Reading mutations in a minibinder against a HEPN domain-containing protein

The surface this binder covers is made of several helices and their neighboring loops on a HEPN domain-containing protein from Eubacteriales. Charged side chains are plentiful there, mixed with tyrosines, histidines and aliphatic residues. The 68-residue minibinder meets this surface with two helices.

Target sequence: MPDHNSLQKDYAKYRIERAREDLEAAHLLYDAGNYRIANNRAYYAIFHAMRAVLVFDNFDSSKHSGVIAEFRRRYIKEGIFPIEISKMIGSAFTIRNASDYDDMFIASKSETEEQINNAEYVYRILSEYISRQTI

Starting binder: DEDEEETREEIREQRKFIRDLLKALKKGGKDREPYLKAYREALKEAVKELAELVKEQKKEERRKRKRQ

Predicted complex (target, then binder):
């Protein structure tokens, strides 16, 4: 029978794979010049990476505010990940909200490139952490 | 309650985002890959996210009924 730890590892792997797929989509959309949608995918890559990490804390939510708050409390406040990760999360969420709720918002190429680079960094750091939990 | 309102807002937003992707695909009619691949991947992930939000909404509705 699968144990609880094995089920956590499988679920975290599922979530981090979703994050990887979103990051790939963000890169493709950036190359195609669709910066609004690229920024949306970059944020969701970060979101699913956070959800993947939180699986090991028995926390699972689809709520943006709850996930960000819990991740910051458990991993930023406690010094596990650098504060730059928290700033990148906030920036990505702000840009995603502007893109999704403000029809007049226009994302620049350079701003979008920065967001994708941030998402790549967050994904890499969180993915490395998850790999250490799944040995 | 506030949890139900957040879930409702995100469902509304995901539906709008899917509609925007479908509109972008209609306006395309241009080069194929990677442009079409990028839109299809974003659509696939948006549909997965919407499905999760709908499941969350159903859980919140069941929780509410148990309290009544």
């Amino acid at each position: 029978m699968p144990d609880h730890n094995s089920l956590q590892k499988d679920y975290a792997k599922y979530r981090i794979e979703r994050a990887r797929e979103d990051l790939e989509a963000a890169h493709l959309l950036y190359d195609a010049g669709n910066y609004r949608i690229a920024n949306n995918r970059a944020y969701y890559a970060i979101f699913h990476a956070m959800r993947a990490v939180l699986v090991f804390d028995n926390f699972d939510s689809s709520k943006h505010s709850g996930v960000i708050a819990e991740f910051r409390r458990r991993y930023i406040k406690e010094g596990i990940f650098p504060i730059e990760i928290s700033k990148m999360i906030g920036s990505a969420f702000t840009i995603r909200n502007a893109s999704d709720y403000d029809d007049m918002f226009i994302a620049s190429k350079s701003e979008t490139e920065e967001q994708i680079n941030n998402a790549e960094y967050v994904y890499r750091i969180l993915s490395e952490y998850i790999s250490r939990q799944t040995i | 309650d506030e949890d139900e309102e957040e879930t409702r807002e995100e469902i509304r937003e995901q539906r709008k985002f899917i509609r925007d992707l479908l509109k972008a695909l209609k306006k395309g009619g241009k080069d194929r890959e990677p442009y079409l691949k990028a839109y299809r991947e974003a659509l696939k992930e948006a549909v997965k996210e919407l499905a999760e939000l709908v499941k969350e909404q159903k859980k919140e509705e069941r929780r509410k009924r148990k309290r009544q």

Every structure and every change in binding described here comes from computation, not measurement. Each mutant is made from the current lead, the best design so far, and compared with it. The starting binder is the first lead, and all mutations are in the binder.

1. Q: What follows from Y39->D and A46->K, both in helix 2?

A: Predicted binding is weaker, and both are dropped. Y39 hydrogen-bonds to target N34 and rests against target I37, while A46 only grazes target R41. The mutant cannot be placed reliably, so its contacts are unknown. Losing the ring, or bringing lysine near an arginine, could be responsible.

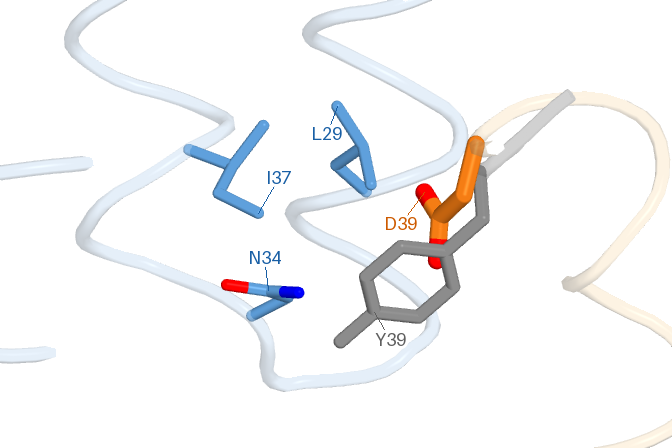
Y39->D beside target L29, N34 and I37, with the old side chain gray, the new one orange and target residues blue. The close-ups each come from a single predicted structure, whose polar contacts are dashed; the discussion ignores those that don't recur across predictions.

2. Q: How does the binder fare with E6->D and E10->Y in helix 1?

A: It ranks lower. E6 lies against target K63 and hydrogen-bonds to target S65; E10 hydrogen-bonds to target H64 and forms a salt bridge with target R96. No dependable binding mode emerges. Aspartate has less reach and tyrosine lacks the charge, so either might disrupt this polar network.

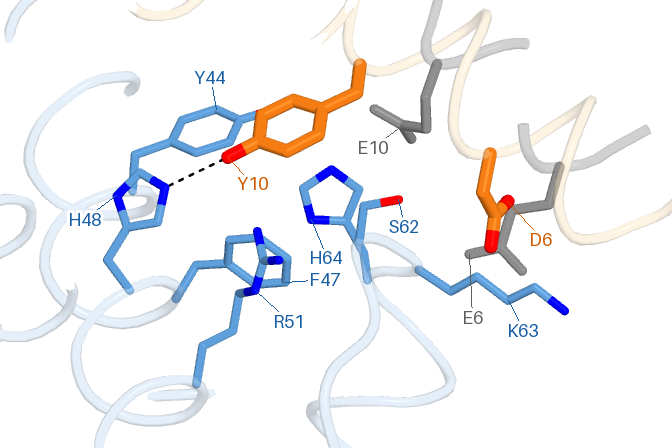
E6->D and E10->Y near target Y44, K63 and H64.

3. Q: What is the effect of T7->V with Q14->F in helix 1?

A: The pair is predicted to be harmful. In the current lead, T7 hydrogen-bonds to target K63 and Q14 to target Y44. The mutant's position is uncertain, but neither new side chain can make such a bond, which may explain the decline.

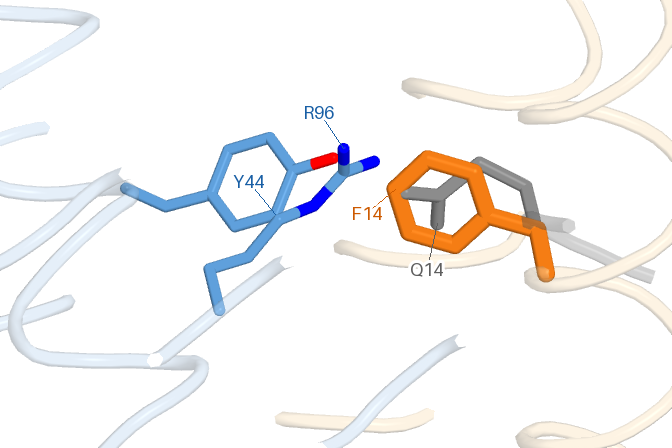
Q14->F with target Y44 and R96.

4. Q: What happens when helix 1 takes Q14->H and F17->M?

A: Predicted binding is stronger, and this mutant becomes the current lead. H14 stacks against target Y44 in place of the glutamine's hydrogen bond, and binder E10 gains a bond to that tyrosine. M17 covers target I37 and N40, as phenylalanine did. Some polar contacts elsewhere disappear. A polar ring and a flexible hydrophobic chain may fit better here, though their contributions cannot be separated.

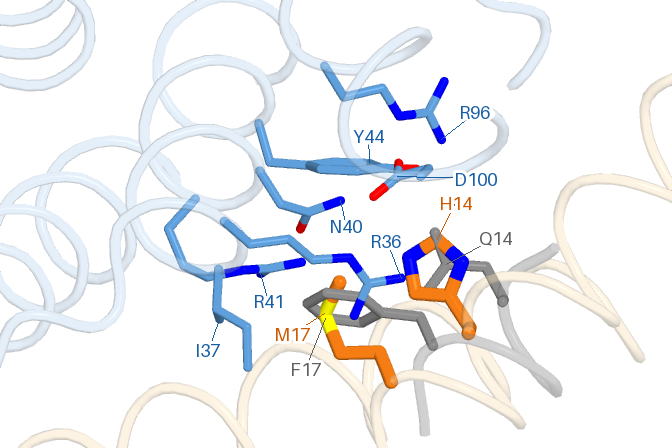
Q14->H and F17->M among target I37, N40 and Y44.

5. Q: Where does a mutant with T7->H in helix 1 and K48->D in helix 2 rank?

A: It ranks below the current lead. T7 hydrogen-bonds to target K63, while K48 leans on the like-charged target R18 and pairs with target E21. The new arrangement is unresolved. Aspartate could attract the arginine but repel the glutamate, and histidine may be too large for threonine's place.

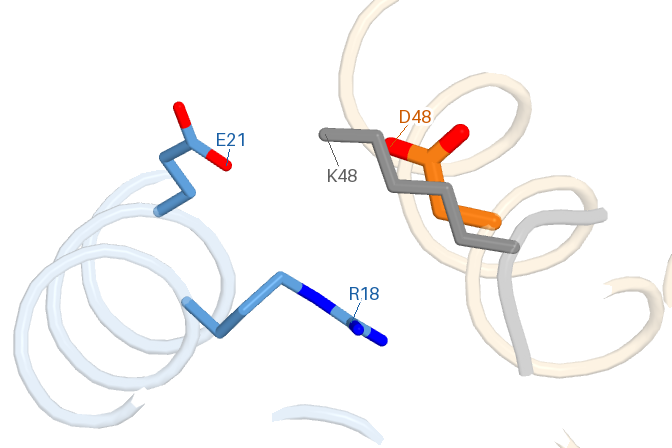
K48->D next to target R18 and E21.

6. Q: What comes of L21->I in helix 1 and E49->D in helix 2?

A: The mutant is a better predicted binder, and both mutations carry forward. I21 makes less contact with target I37 than leucine did. D49 retains the glutamate's contacts with target R18, Y44 and H48 and adds a salt bridge to target R41, although it also nears target D22. An acid shared between arginines is a plausible benefit, but it is not tested alone.

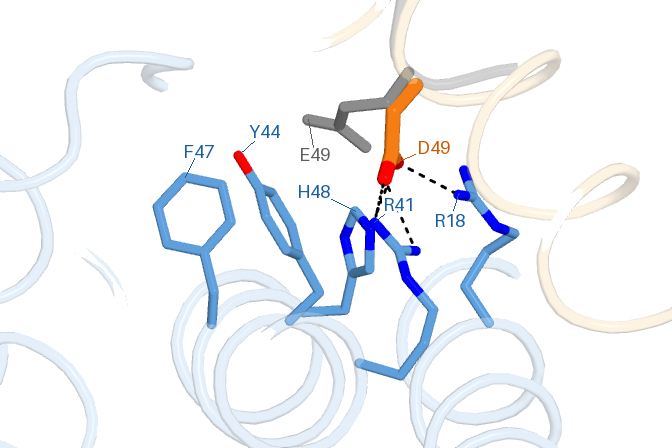
E49->D amid target R18, R41, Y44 and H48.

7. Q: How do E13->M and H14->E, neighbors in helix 1, affect the design?

A: Predicted binding is much weaker. E13 lies against target Y101 and H14 against target Y44 in the current lead, whereas the mutant has no trustworthy placement. Removing the ring at 14 and shifting the negative charge along the helix are both possible causes.

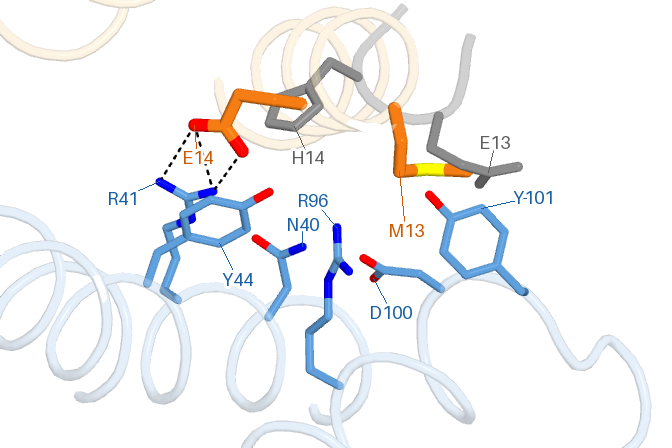
E13->M and H14->E near target Y44, R96 and Y101.

8. Q: What about E56->K and E60->Q, late in helix 2?

A: This mutant ranks far lower. K56 gains a hydrogen bond to target S62, which the glutamate only brushed, but Q60 gives up the salt bridge to target K63. Binder D3 and T7 also lose hydrogen bonds to that lysine. Making its surroundings less negative probably suits it poorly.

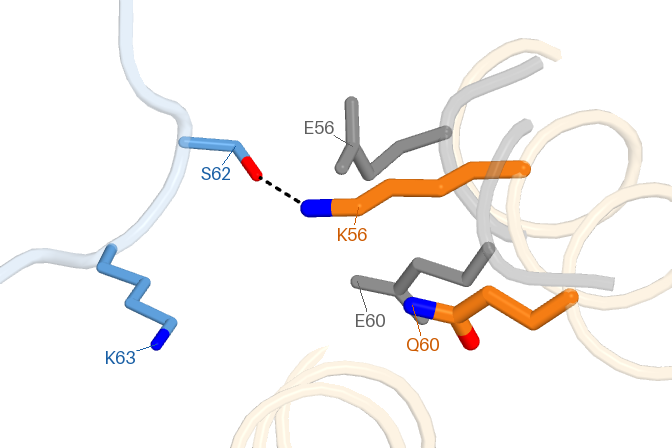
E56->K and E60->Q beside target S62 and K63.

9. Q: What results from pairing E10->N with E13->M in helix 1?

A: A much poorer predicted binder results. In the current lead, E10 links target Y44, H64, Y101 and R96, and E13 touches target Y101. The mutant's contacts cannot be read with confidence. Short, neutral asparagine seems unlikely to sustain that network, but E13->M also appears in mutant 7 and may contribute.

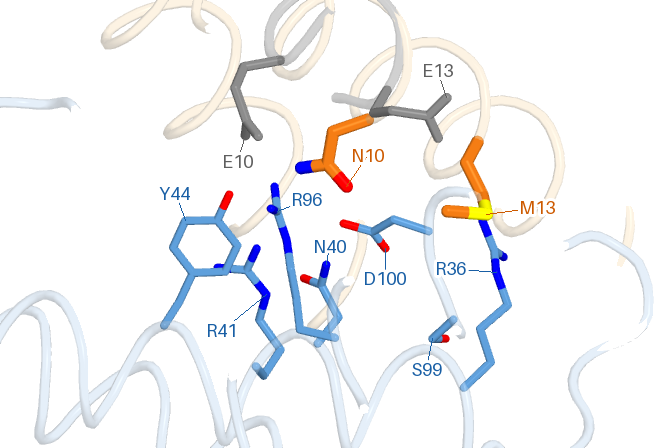
E10->N and E13->M, laid onto the earlier design's pose, near target Y44, R96 and D100.

10. Q: How does the design respond to D3->E in helix 1 and E45->K in helix 2?

A: The combination is predicted to be very harmful. D3 contacts target K63, and E45 forms a salt bridge with target R18 while sitting near target E21, D22 and R41. No reliable complex is obtained. Lysine might relieve repulsion from the acids only to meet it from the arginines; the longer acid at 3 could matter too.

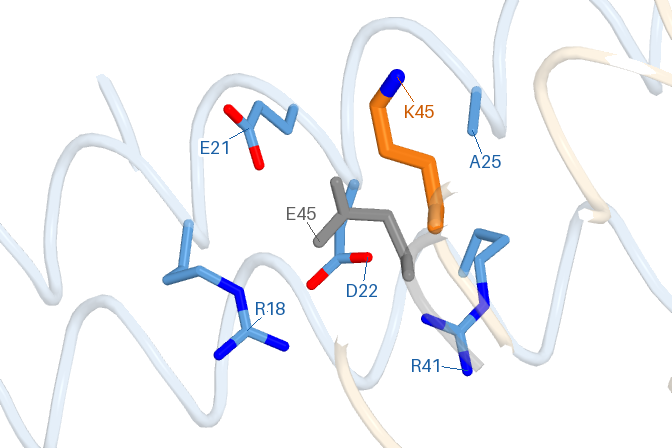
E45->K among target R18, E21, D22 and R41.

11. Q: What do K37->R and D49->E in helix 2 do?

A: They make predicted binding weaker. R37 stays against target L28 and adds a salt bridge to target E24. E49 keeps the bridge to target R41 but loses the one to target R18, and binder E45 loses a backbone hydrogen bond there. Alongside mutant 6, this suggests that the shorter acid fits better, although each comparison includes another mutation.

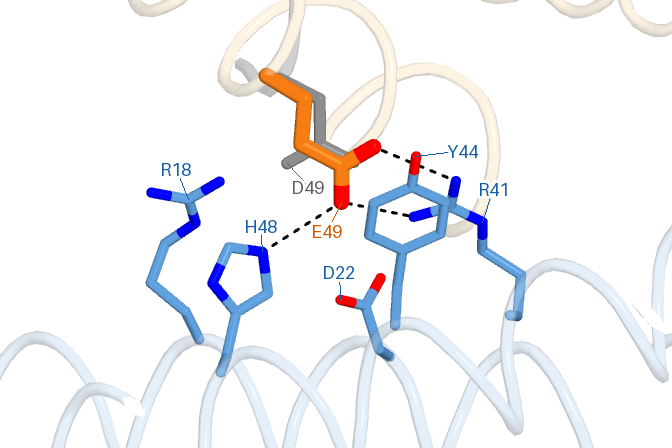
D49->E with target R18, R41 and H48.

12. Q: Where do E6->T and E10->S leave the binder?

A: They leave it ranked far lower. E6 reaches target K63 and the backbone of target H64, while E10 joins target Y44, H64, R96 and Y101. How the mutant sits is unclear. Small hydroxyl side chains offer neither glutamate's length nor its charge, so they probably cannot replace these links.

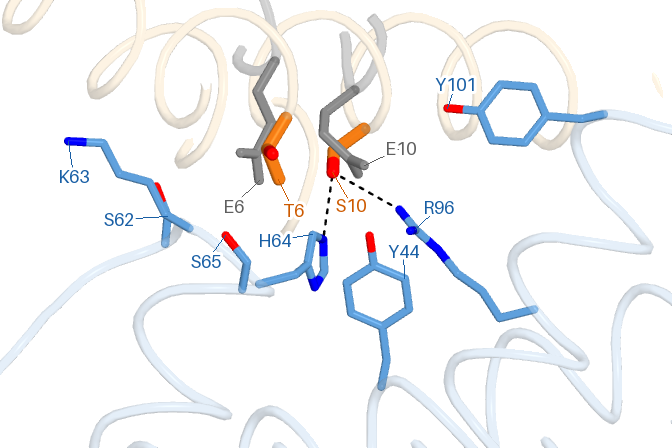
E6->T and E10->S near target K63, H64, R96 and Y101.

13. Q: What is the outcome of E45->N and K48->L, a turn apart in helix 2?

A: The mutant ranks higher and takes over as the current lead. N45 trades a salt bridge for hydrogen bonds to target R18, E21 and D22. L48 still lies along target R18, giving up lysine's bridge to target E21. Both remove a like-charge encounter, suggesting that this mixed-charge patch suits a neutral amide with a hydrophobic neighbor. Neither can be credited alone.

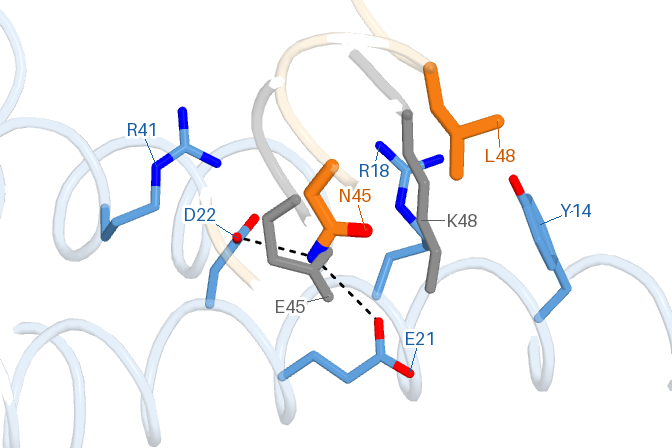
E45->N and K48->L against target R18, E21 and D22.

14. Q: How do E9->Y in helix 1 and L48->M in helix 2 compare with the current lead?

A: Predicted binding is far weaker. Y9 only skims target D100 and Y101, much as glutamate skimmed the latter, and M48 still rests on target R18. These similar contacts do not explain the drop. Elsewhere, binder D3 and T7 lose hydrogen bonds to target K63, and binder E10 to target H64, hinting at a disturbance of helix 1.

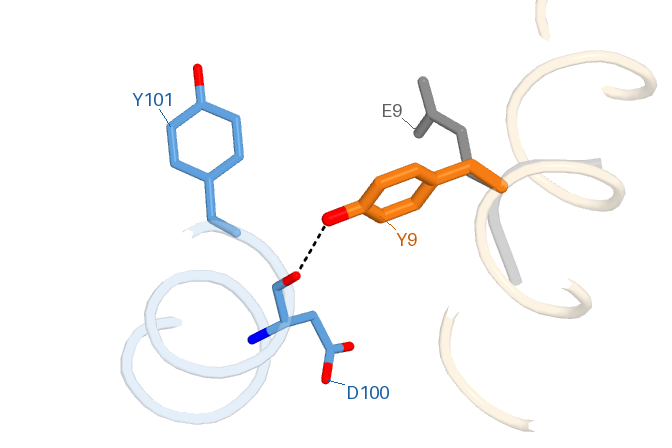
E9->Y beside target D100 and Y101.

15. Q: What happens with L48->F and E52->Y in helix 2?

A: The design becomes a far poorer predicted binder. F48 hardly meets target R18, where leucine fitted closely. Y52 touches target S62 but forfeits the salt bridges to target R15 and R51, and binder N45 loses its bond to target E21. The rings appear to be poor substitutes for compact packing and charge pairing.

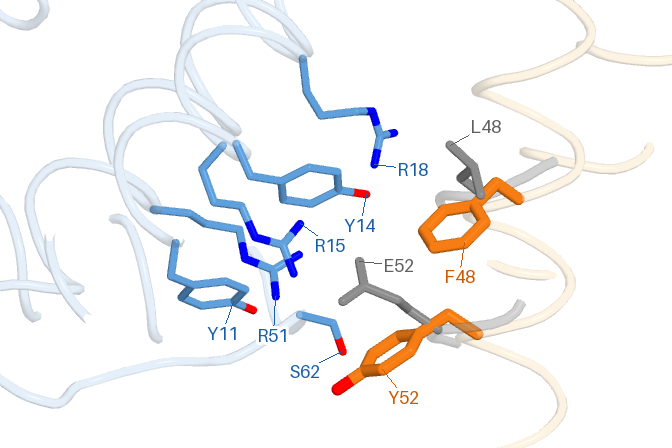
L48->F and E52->Y near target R15, R18, R51 and S62.

16. Q: What is predicted for L53->K with E56->T in helix 2?

A: The pair is predicted to be highly harmful. Both original residues sit only loosely by target S62. K53 now hydrogen-bonds to its backbone, and T56 remains marginal. However, the binder shifts, and its D3 and E6 lose contacts with target K63 and H64. As in mutant 8, added positive charge near the target lysine may be unfavorable.

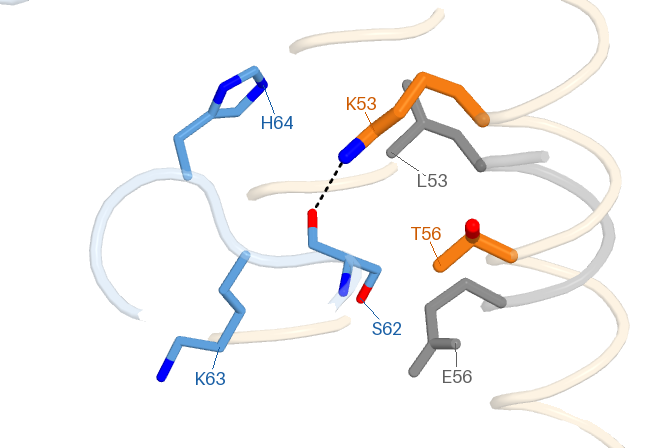
L53->K and E56->T by target S62, K63 and H64.

17. Q: How does the binder do with K16->R in helix 1 and N45->R in helix 2?

A: It ranks well below the current lead. R16 remains near target R36 and swaps a salt bridge with target D103 for a bond to the backbone of target D100. R45 pairs with target E21 but loses asparagine's hydrogen bonds to target R18 and D22. As with lysine in mutant 10, a long positive side chain may be mismatched here, though position 16 could share responsibility.

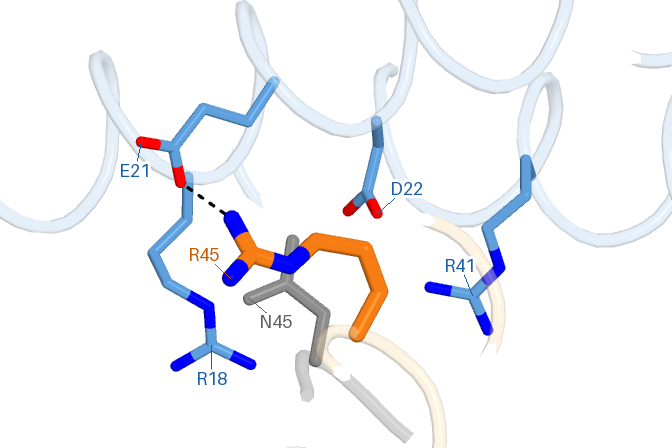
N45->R among target R18, E21, D22 and R41.

18. Q: What do glutamines from E9->Q and M17->Q bring to helix 1?

A: They bring much weaker predicted binding. Q9, like the glutamate, scarcely reaches target Y101. Q17 leaves target I37 and N40 to hydrogen-bond with target R41 and Y44, and binder D20 loses its salt bridge to target R36. The new bonds apparently do not compensate, suggesting a preference for a hydrophobic residue at 17.

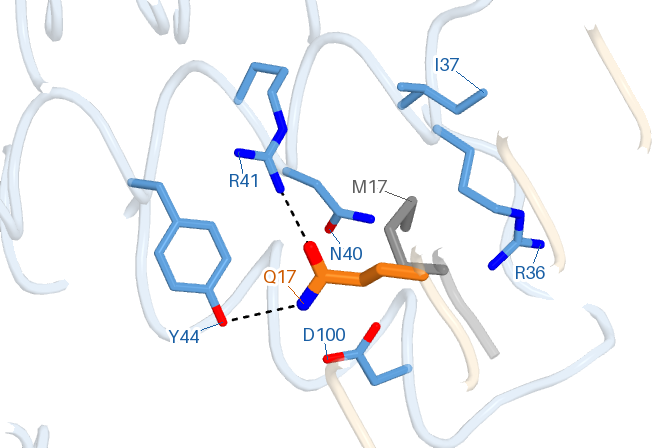
M17->Q near target I37, N40, R41 and Y44.

19. Q: What is the effect of E13->D and M17->I in helix 1?

A: They are predicted to be harmless, with about the same rank, and the current lead stays. D13 preserves the glutamate's salt bridge to target R96 and its closeness to target D100. I17 touches target N40 but no longer target I37. Keeping the acid and the hydrophobic character may matter more here than exact shape.

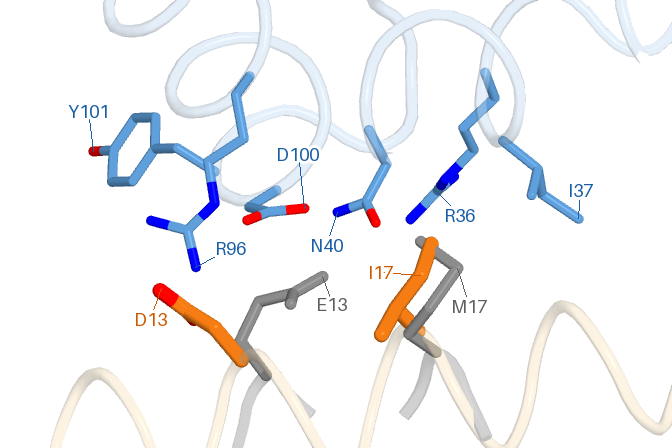
E13->D and M17->I near target I37, N40, R96 and D100.

The best design overall is mutant 13, which carries Q14->H, F17->M, L21->I, E45->N, K48->L and E49->D. It ranks far above the starting binder, and its interface is predicted with confidence.

Final binder: DEDEEETREEIREHRKMIRDILKALKKGGKDREPYLKAYREALKNAVLDLAELVKEQKKEERRKRKRQ

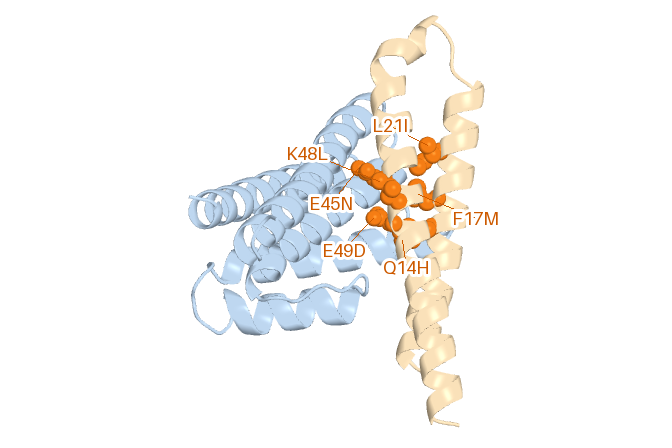
The final complex, with the target pale blue, the binder pale orange and side chains that differ from the start as orange spheres.

What does this target want from a binder? Since mutations come in pairs, preferences at single positions are inferences. On helix 1, the predictions favor D3, E6 and T7 around target K63 to S65, and glutamate at 10 to reach target H64 and R96. They favor either acid at 13, histidine at 14 against target Y44, and a hydrophobic residue such as methionine or isoleucine at 17 beside target N40. Binder D20 and I21 extend the interface to target R36 and I37.

On helix 2, binder Y35, A38 and Y39 cover the patch around target L28 and L29. Around target R18, the predictions favor neutral asparagine at 45, leucine at 48 and the short acid aspartate at 49. Glutamates at 52 and 60 complement target R15, R51 and K63.

The predictions disfavor removing those acids, adding positive charge at 45 or near target K63, placing glutamine at 17, and putting aromatic rings at 48 and 52 together. A new hydrogen bond or salt bridge is not enough by itself: several mutants gain one, lose established contacts and rank lower.